Student: This site on a bacterial PilZ domain-containing protein mixes greasy side chains with charged ones. How can a nanobody cover the first kind without burying the second unpaired?

The target sequence is: MELETDMERRWSDRLHVALDAVLLPQDSPLERCRTRDIGLEGAFLCTRQPRFRTGTRLDVEFLVPRDGELARRCLPALVIHHAEDGLGVMFLAFDQQTFRSIEELVYGTASLRLGAGN

The starting nanobody is: QVQLQESGGGLVQAGGSLRLSCAGSGRFSEVNAVAWFRQAPGKEREFVSSIRFDVGRTVYRDSVKGRFTIARDNAANAVYLQMNSLKPEDTAVYYCAAIFFREAEVYWGQGTQVTVSS

In silico complex, binder last:
């Protein structure tokens, strides 16, 4: 097992989780997808044929588990990366509720990821 | 309205350094983040680096991490990108983008050419 996959000196922690998500472009049909990972500053969204160029502004909507229900959180994003299997986005804005939802998802109440240790 | 002017591009030998500047006028004091992108001939535009003004958080493309530094100059209403240890593959037109969180708007500069010779 090699560690070269890591540019793991990531600037923000990412939770590897498959959340249901929707890409909401301004002038075309919405696209349903799933995250590969999500953090406070962005997410990677799995799609087989990414159609949005780097620099495209779109909204992303996530269904985040909360208190046994699914909460809908939507925020604007900028496409910053293309890959064969998906799109990386940077979140442009946070309202307070959305920020807290992502923060709680990624860090949890104890701010420990399984295996993170301390 | 915000207007962005990139400067600092030019021709440099591999291993050299350049400092790009993204100077803003108008509503630049209301900008929440600035990002640098680049586009080489025949290639798609790609993310290089970003800085969020509220928390000072910086993000870098993996291939430039440790070589490039983004920073804000509050006194000059500007963001700069210090590019060290330049390589021929860094040759591109570099664009800055100013991001307004409230409006979820992105404004682009006109670009500055960086050419790194062997």
């Amino acid at each position: 097992m090699e560690l070269e996959t890591d540019m793991e000196r990531r600037w923000s922690d990412r939770l590897h989780v498959a959340l249901d998500a929707v890409l909401l472009p301004q002038d075309s049909p919405l696209e349903r997808c799933r995250t590969r990972d999500i953090g406070l500053e962005g997410a990677f969204l799995c799609t087989r044929q990414p159609r949005f160029r780097t620099g495209t502004r779109l909204d992303v909507e996530f269904l985040v588990p909360r208190d046994g229900e699914l909460a809908r959180r939507c925020l604007p994003a900028l496409v910053i990366h293309h890959a064969e299997d998906g799109l990386g986005v940077m979140f442009l804005a946070f309202d307070q509720q959305t920020f807290r939802s992502i923060e709680e998802l990624v860090y949890g109440t104890a701010s420990l990821r399984l295996g993170a240790g301390n | 309205q915000v207007q962005l002017q990139e400067s600092g591009g030019g021709l440099v030998q591999a291993g050299g350094s350049l400092r790009l500047s993204c100077a803003g006028s108008g509503r630049f004091s209301e900008v929440n983040a600035v990002a640098w992108f680049r586009q080489a001939p025949g290639k798609e535009r790609e993310f290089v680096s970003s800085i969020r003004f509220d928390v000072g958080r910086t993000v870098y493309r993996d291939s430039v991490k440790g070589r490039f530094t983004i920073a804000r100059d509050n006194a000059a209403n500007a963001v700069y990108l210090q590019m060290n240890s330049l390589k021929p593959e860094d040759t591109a037109v570099y664009y800055c983008a100013a991001i307004f969180f409230r409006e979820a708007e992105v404004y682009w500069g006109q670009g500055t050419q960086v050419t790194v010779s062997s």

Tutor: We can follow that through mutations, comparing each round with the best design so far, the reference. All structures and changes in binding here are computed, with no measurement to confirm them. Numbering runs sequentially along each chain, not by an antibody scheme.

Student: What does R52L in CDR2 do?

Tutor: The modelled interaction gets weaker. Binder Arg52 only grazes target Glu41, yet the leucine variant has no reliable pose. Arginine's charge or reach may matter more than that faint contact suggests.

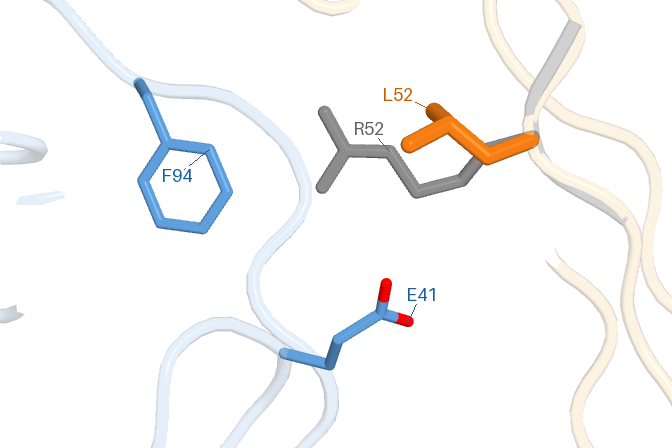
R52L laid onto the earlier pose near Glu41 and Phe94, with the old side chain gray, the new one orange and target residues blue. These views use one predicted model apiece and draw its polar contacts as dashes; the text follows the consensus of the predictions, so the two can differ.

Student: And R52M with R57L, both in CDR2?

Tutor: The pair is expected to reduce affinity. Binder Arg57 lies against target Trp11, Ser12 and Glu41, forming a salt bridge with the glutamate. Leucine cannot make that bridge, but Arg52 changes too and the pose is uncertain, so the blame cannot be divided.

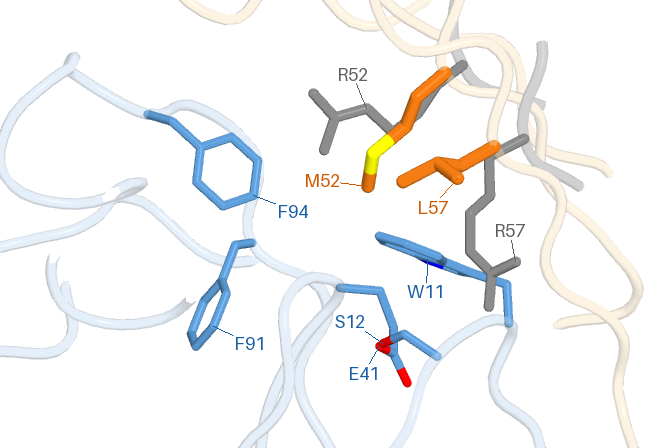
R57L and R52M with target Trp11, Ser12, Glu41, Phe91 and Phe94.

Student: How about V106Y in CDR3?

Tutor: The calculation strongly disfavors it. Binder Val106 brushes target Leu78 and Leu92, and tyrosine yields no dependable pose. Perhaps the ring is too bulky there.

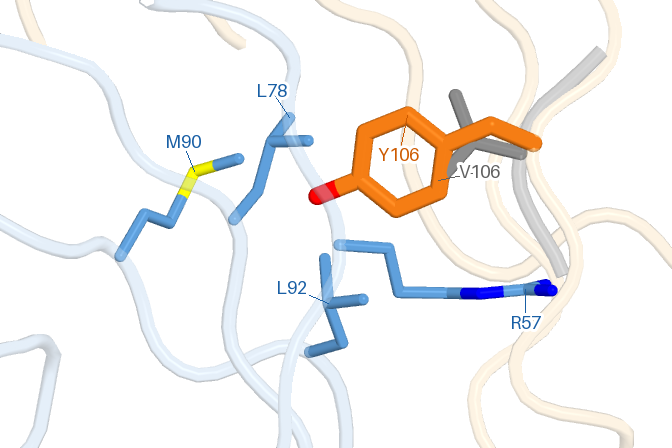
V106Y laid onto the earlier pose beside target Arg57, Leu78, Met90 and Leu92.

Student: What about N32F, V59L and A104Y, one in each CDR?

Tutor: The modelled interaction gets much stronger, making this the reference. The pose shifts. Binder Phe32 meets target Leu92 and Ala93, where asparagine had no steady partner, while Phe101 loses that leucine. Binder position 59 moves from target Trp11 to Met90, which binder Ser50 now touches too.

Binder Ala104 had a backbone hydrogen bond to target Arg57 and touched Pro76. Tyrosine instead rests on target Pro25, Gln26 and Leu58, hydrogen-bonding to Asp59 and the Leu24 backbone. Its ring and hydroxyl suit such mixed surroundings, though no single mutation can take the credit.

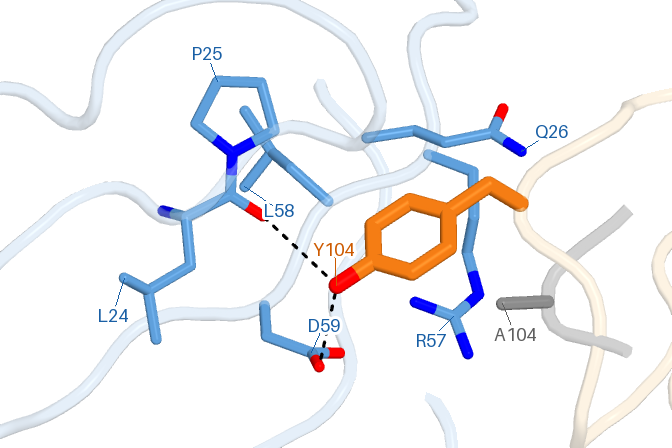
A104Y, with the old binder laid onto the new pose, near target Leu24, Pro25, Gln26, Arg57, Leu58 and Asp59.

Student: From there, what do F32Q and E103D do?

Tutor: They are expected to enhance affinity, and both carry forward. Binder Gln32 gives up the ring's contacts with target Leu92 and Ala93, but Phe101 regains Leu92. In CDR3, Asp103 makes a backbone hydrogen bond to target Arg57, which glutamate hardly reached. The binder's own Arg57 loses its packing on target Glu41 but keeps the salt bridge. Phe32 thus looks dispensable.

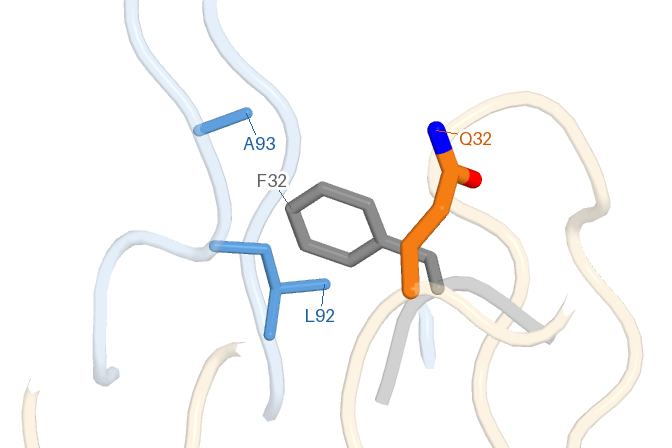
F32Q beside target Leu92 and Ala93.

Student: What happens with R52W and D103E?

Tutor: Predicted affinity falls sharply. In the reference, binder Arg52 hydrogen-bonds to the backbone of target Leu92, and Asp103 bonds to target Arg57. The mutations alter both anchors and leave no trustworthy pose, so either could be responsible.

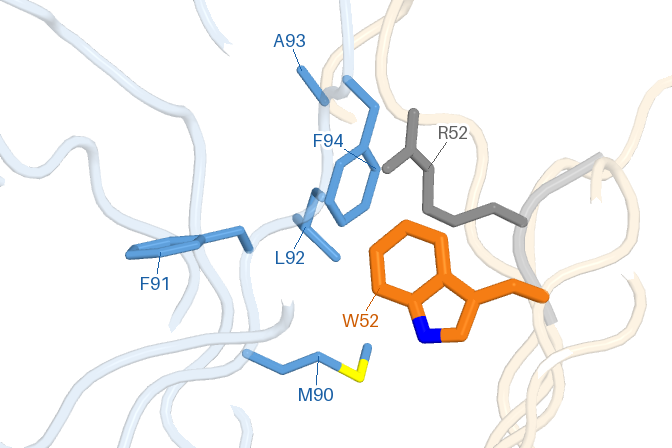
R52W with target Met90, Phe91, Leu92, Ala93 and Phe94.

Student: And S50T, R57Y and Y104N?

Tutor: That combination is heavily disfavored by the calculation. It changes binder Ser50 against target Met90, removes the charge paired with target Glu41, and takes away the ring lying on target Pro25, Gln26 and Leu58. With the pose unresolved, those are only candidate causes.

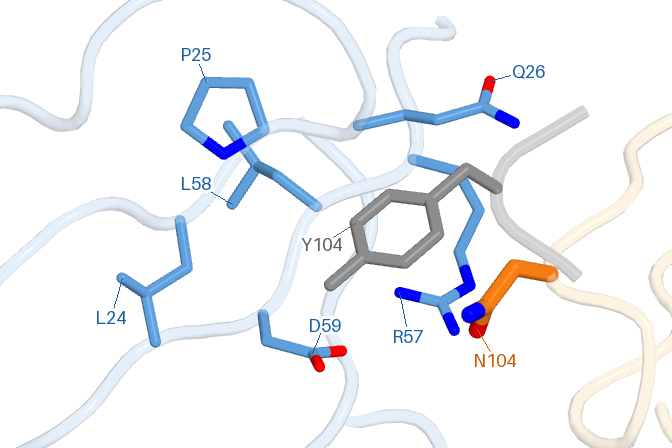
Y104N laid onto the earlier pose near target Leu24, Pro25, Gln26, Arg57, Leu58 and Asp59.

Student: How do S50D, R52H and L59E fare?

Tutor: The modelled interaction becomes far weaker, and no clear pose emerges. Binder Ser50 and Leu59 both touch target Met90, so acids there would plausibly pay to shed water beside a greasy side chain. Histidine may also fall short of the target backbone that Arg52 reaches.

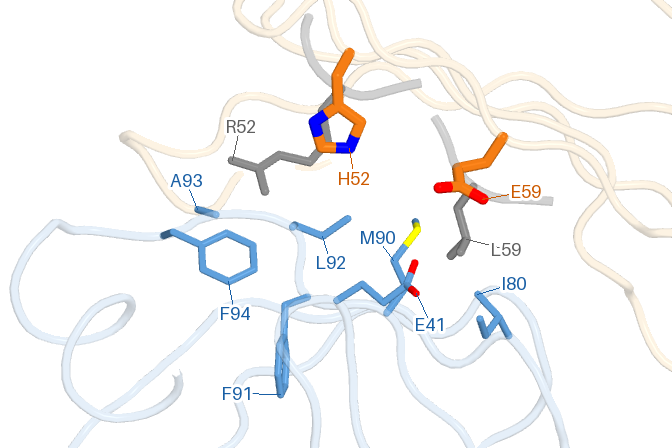
R52H and L59E with target Glu41, Ile80, Met90 and the stretch from Phe91 to Phe94.

Student: What of S50W, R52Y and T58A?

Tutor: They are expected to reduce affinity greatly. Large rings replace binder Ser50, next to target Met90, and the hydrogen-bonding Arg52, while binder Thr58 only skims target Glu41. Crowding is possible, but there is no firm pose to show it.

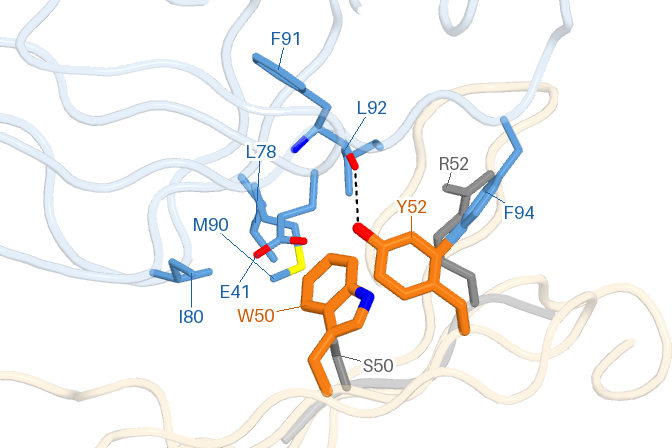
R52Y and S50W with target Glu41, Leu78, Ile80, Met90, Phe91, Leu92 and Phe94.

Student: And L59V with Y104S?

Tutor: The calculation disfavors them by a wide margin, and the pose shifts. Binder Val59 leaves target Met90 and scarcely reaches Glu41. Binder Ser104 trades tyrosine's contacts for target Pro76 and a backbone bond to target Arg57. Elsewhere, binder Ser50 loses Met90, Arg52 loses its hydrogen bond, and framework Phe37 swaps target Gly55 for Ile80.

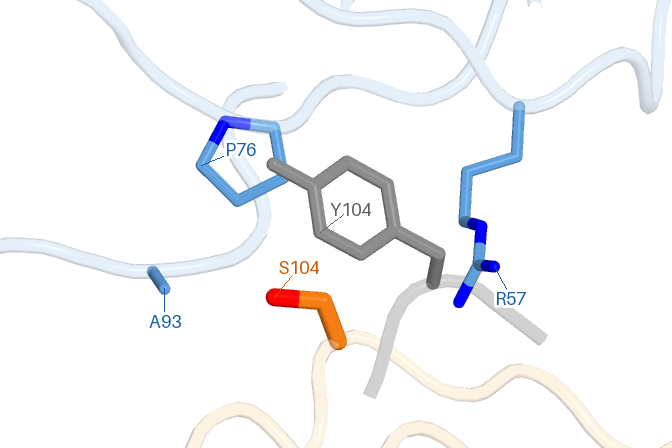
Y104S, with the old binder laid onto the new pose, near target Arg57, Pro76 and Ala93.

Student: What if Y104S comes with F101Y?

Tutor: Predicted affinity is essentially unchanged, so the reference stays. Binder Ser104 retains only target Gln26. Tyr101 keeps target Ala93 but loses phenylalanine's contact with Leu92 and backbone bond to target Arg57. Since serine is tolerated here, shortening Leu59 may explain the previous round, although Tyr101 could be compensating.

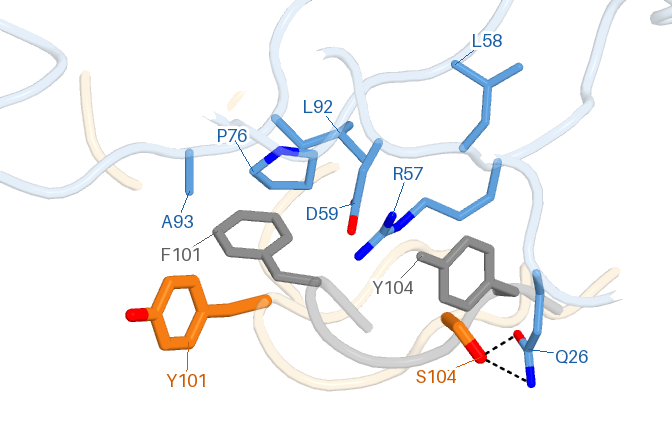
Y104S and F101Y with target Gln26, Arg57, Leu58, Asp59, Pro76, Leu92 and Ala93.

Student: How about R52Y, T58H and Y104H?

Tutor: A much weaker interaction is predicted, without a settled pose. The binder loses the arginine bonded to the target's Leu92 backbone, gains bulk near target Glu41, and shortens the side chain that reaches target Asp59. Replacing Arg52 is a recurring suspect, though it is not isolated here.

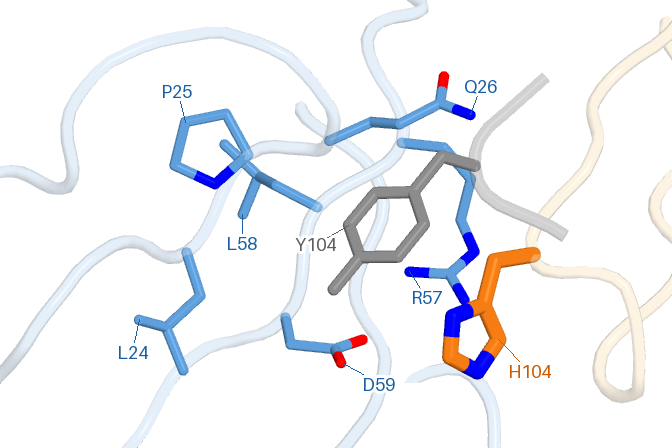
Y104H laid onto the earlier pose near target Leu24, Pro25, Gln26, Arg57, Leu58 and Asp59.

Student: What does V55G do alone?

Tutor: It is expected to reduce affinity severely. Binder Val55 has no steady target contact in this reference, and the variant has no convincing pose, so contacts offer no explanation. Glycine might loosen CDR2 between Arg52 and Arg57.

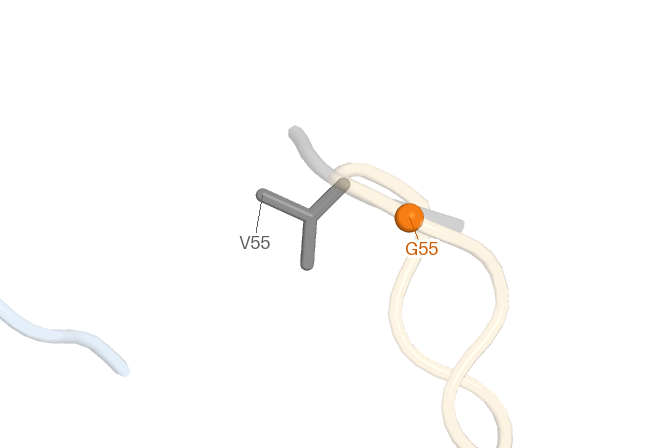
V55G, with no target residue close enough to draw.

Student: And F101G?

Tutor: The calculation favors it, and it becomes the reference. Glycine has no steady partner, giving up target Leu92, Ala93 and the backbone bond to target Arg57. Binder Tyr104, however, leaves target Pro25 and Gln26 to lie against Arg57 and Pro76, forming its own backbone bond to that arginine. Binder Arg52 loses its bond to Leu92. Removing the ring may let CDR3 settle differently.

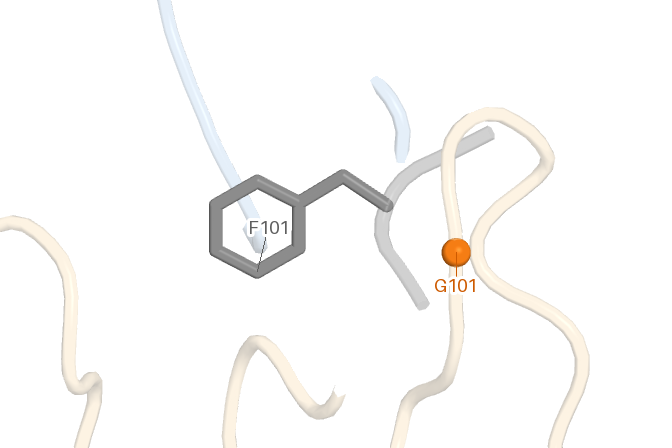
F101G, with the old binder laid onto the new pose and no target residue close enough to draw.

Student: What about V55I?

Tutor: The modelled interaction is about as strong as before, so valine stays. Binder Val55 now touches target Trp11, and isoleucine adds Phe94 without a clear benefit.

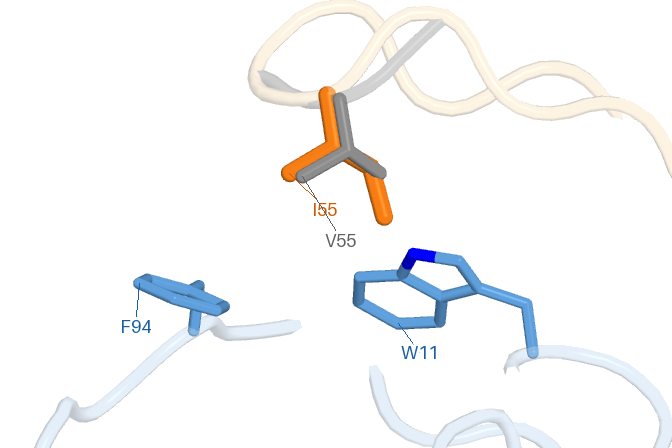
V55I with target Trp11 and Phe94.

Student: And D103N?

Tutor: Expected affinity holds level, and aspartate stays. Both binder residues hydrogen-bond to target Arg57 through their backbone, which suggests the negative charge contributes little.

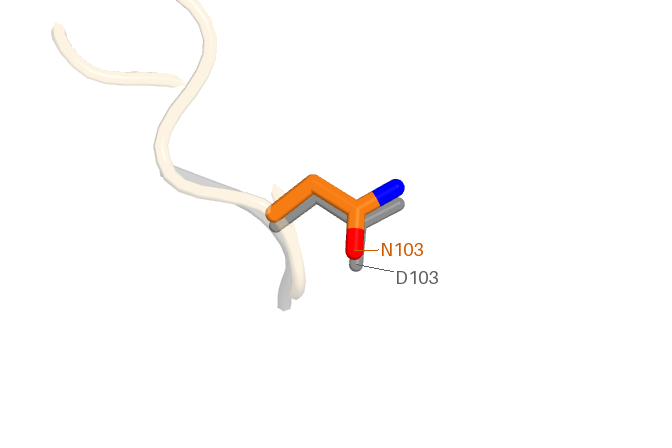
D103N, with no target residue close enough to draw.

Student: Which design comes out best overall?

Tutor: The one carrying N32Q, V59L, F101G, E103D and A104Y. Its predicted binding is far stronger than the start's, and its modelled interface is confident.

Its sequence is: QVQLQESGGGLVQAGGSLRLSCAGSGRFSEVQAVAWFRQAPGKEREFVSSIRFDVGRTLYRDSVKGRFTIARDNAANAVYLQMNSLKPEDTAVYYCAAIFGRDYEVYWGQGTQVTVSS

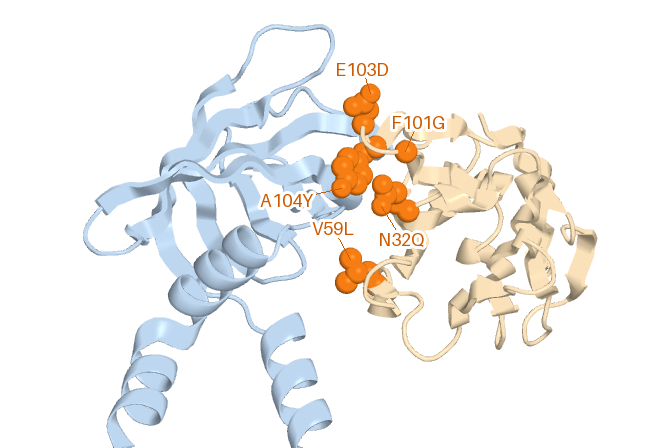
The final complex, with the target pale blue, the binder pale orange and side chains that differ from the start as orange spheres.

Student: So what does this target want from a binder?

Tutor: The predictions favor nonpolar cover for its greasy patch. Binder Phe37, Phe47 and Ile99 between them cover target Leu78, Ile80 and Leu92, while Leu59 and the small Ser50 meet Met90. Framework Trp108 rests on target Gly55, and Arg45 hydrogen-bonds to the Thr54 backbone.

In CDR2, they favor two arginines. Binder Arg52 lies on target Met90 and bonds to the Phe91 backbone, and binder Arg57 pairs with target Glu8 and Glu41 while leaning on Trp11. That tryptophan also meets position 55, where valine or isoleucine serves.

In CDR3, they favor glycine at 101 and backbone hydrogen bonds from 103 and 104 to target Arg57, with Tyr104 spreading over target Pro76, Leu92 and Ala93.

They argue against replacing Arg52, glycine at 55 and tyrosine at 106. Less certainly, because these come with other mutations, they disfavor losing binder Arg57, shortening Leu59, and placing acids or bulky rings against target Met90.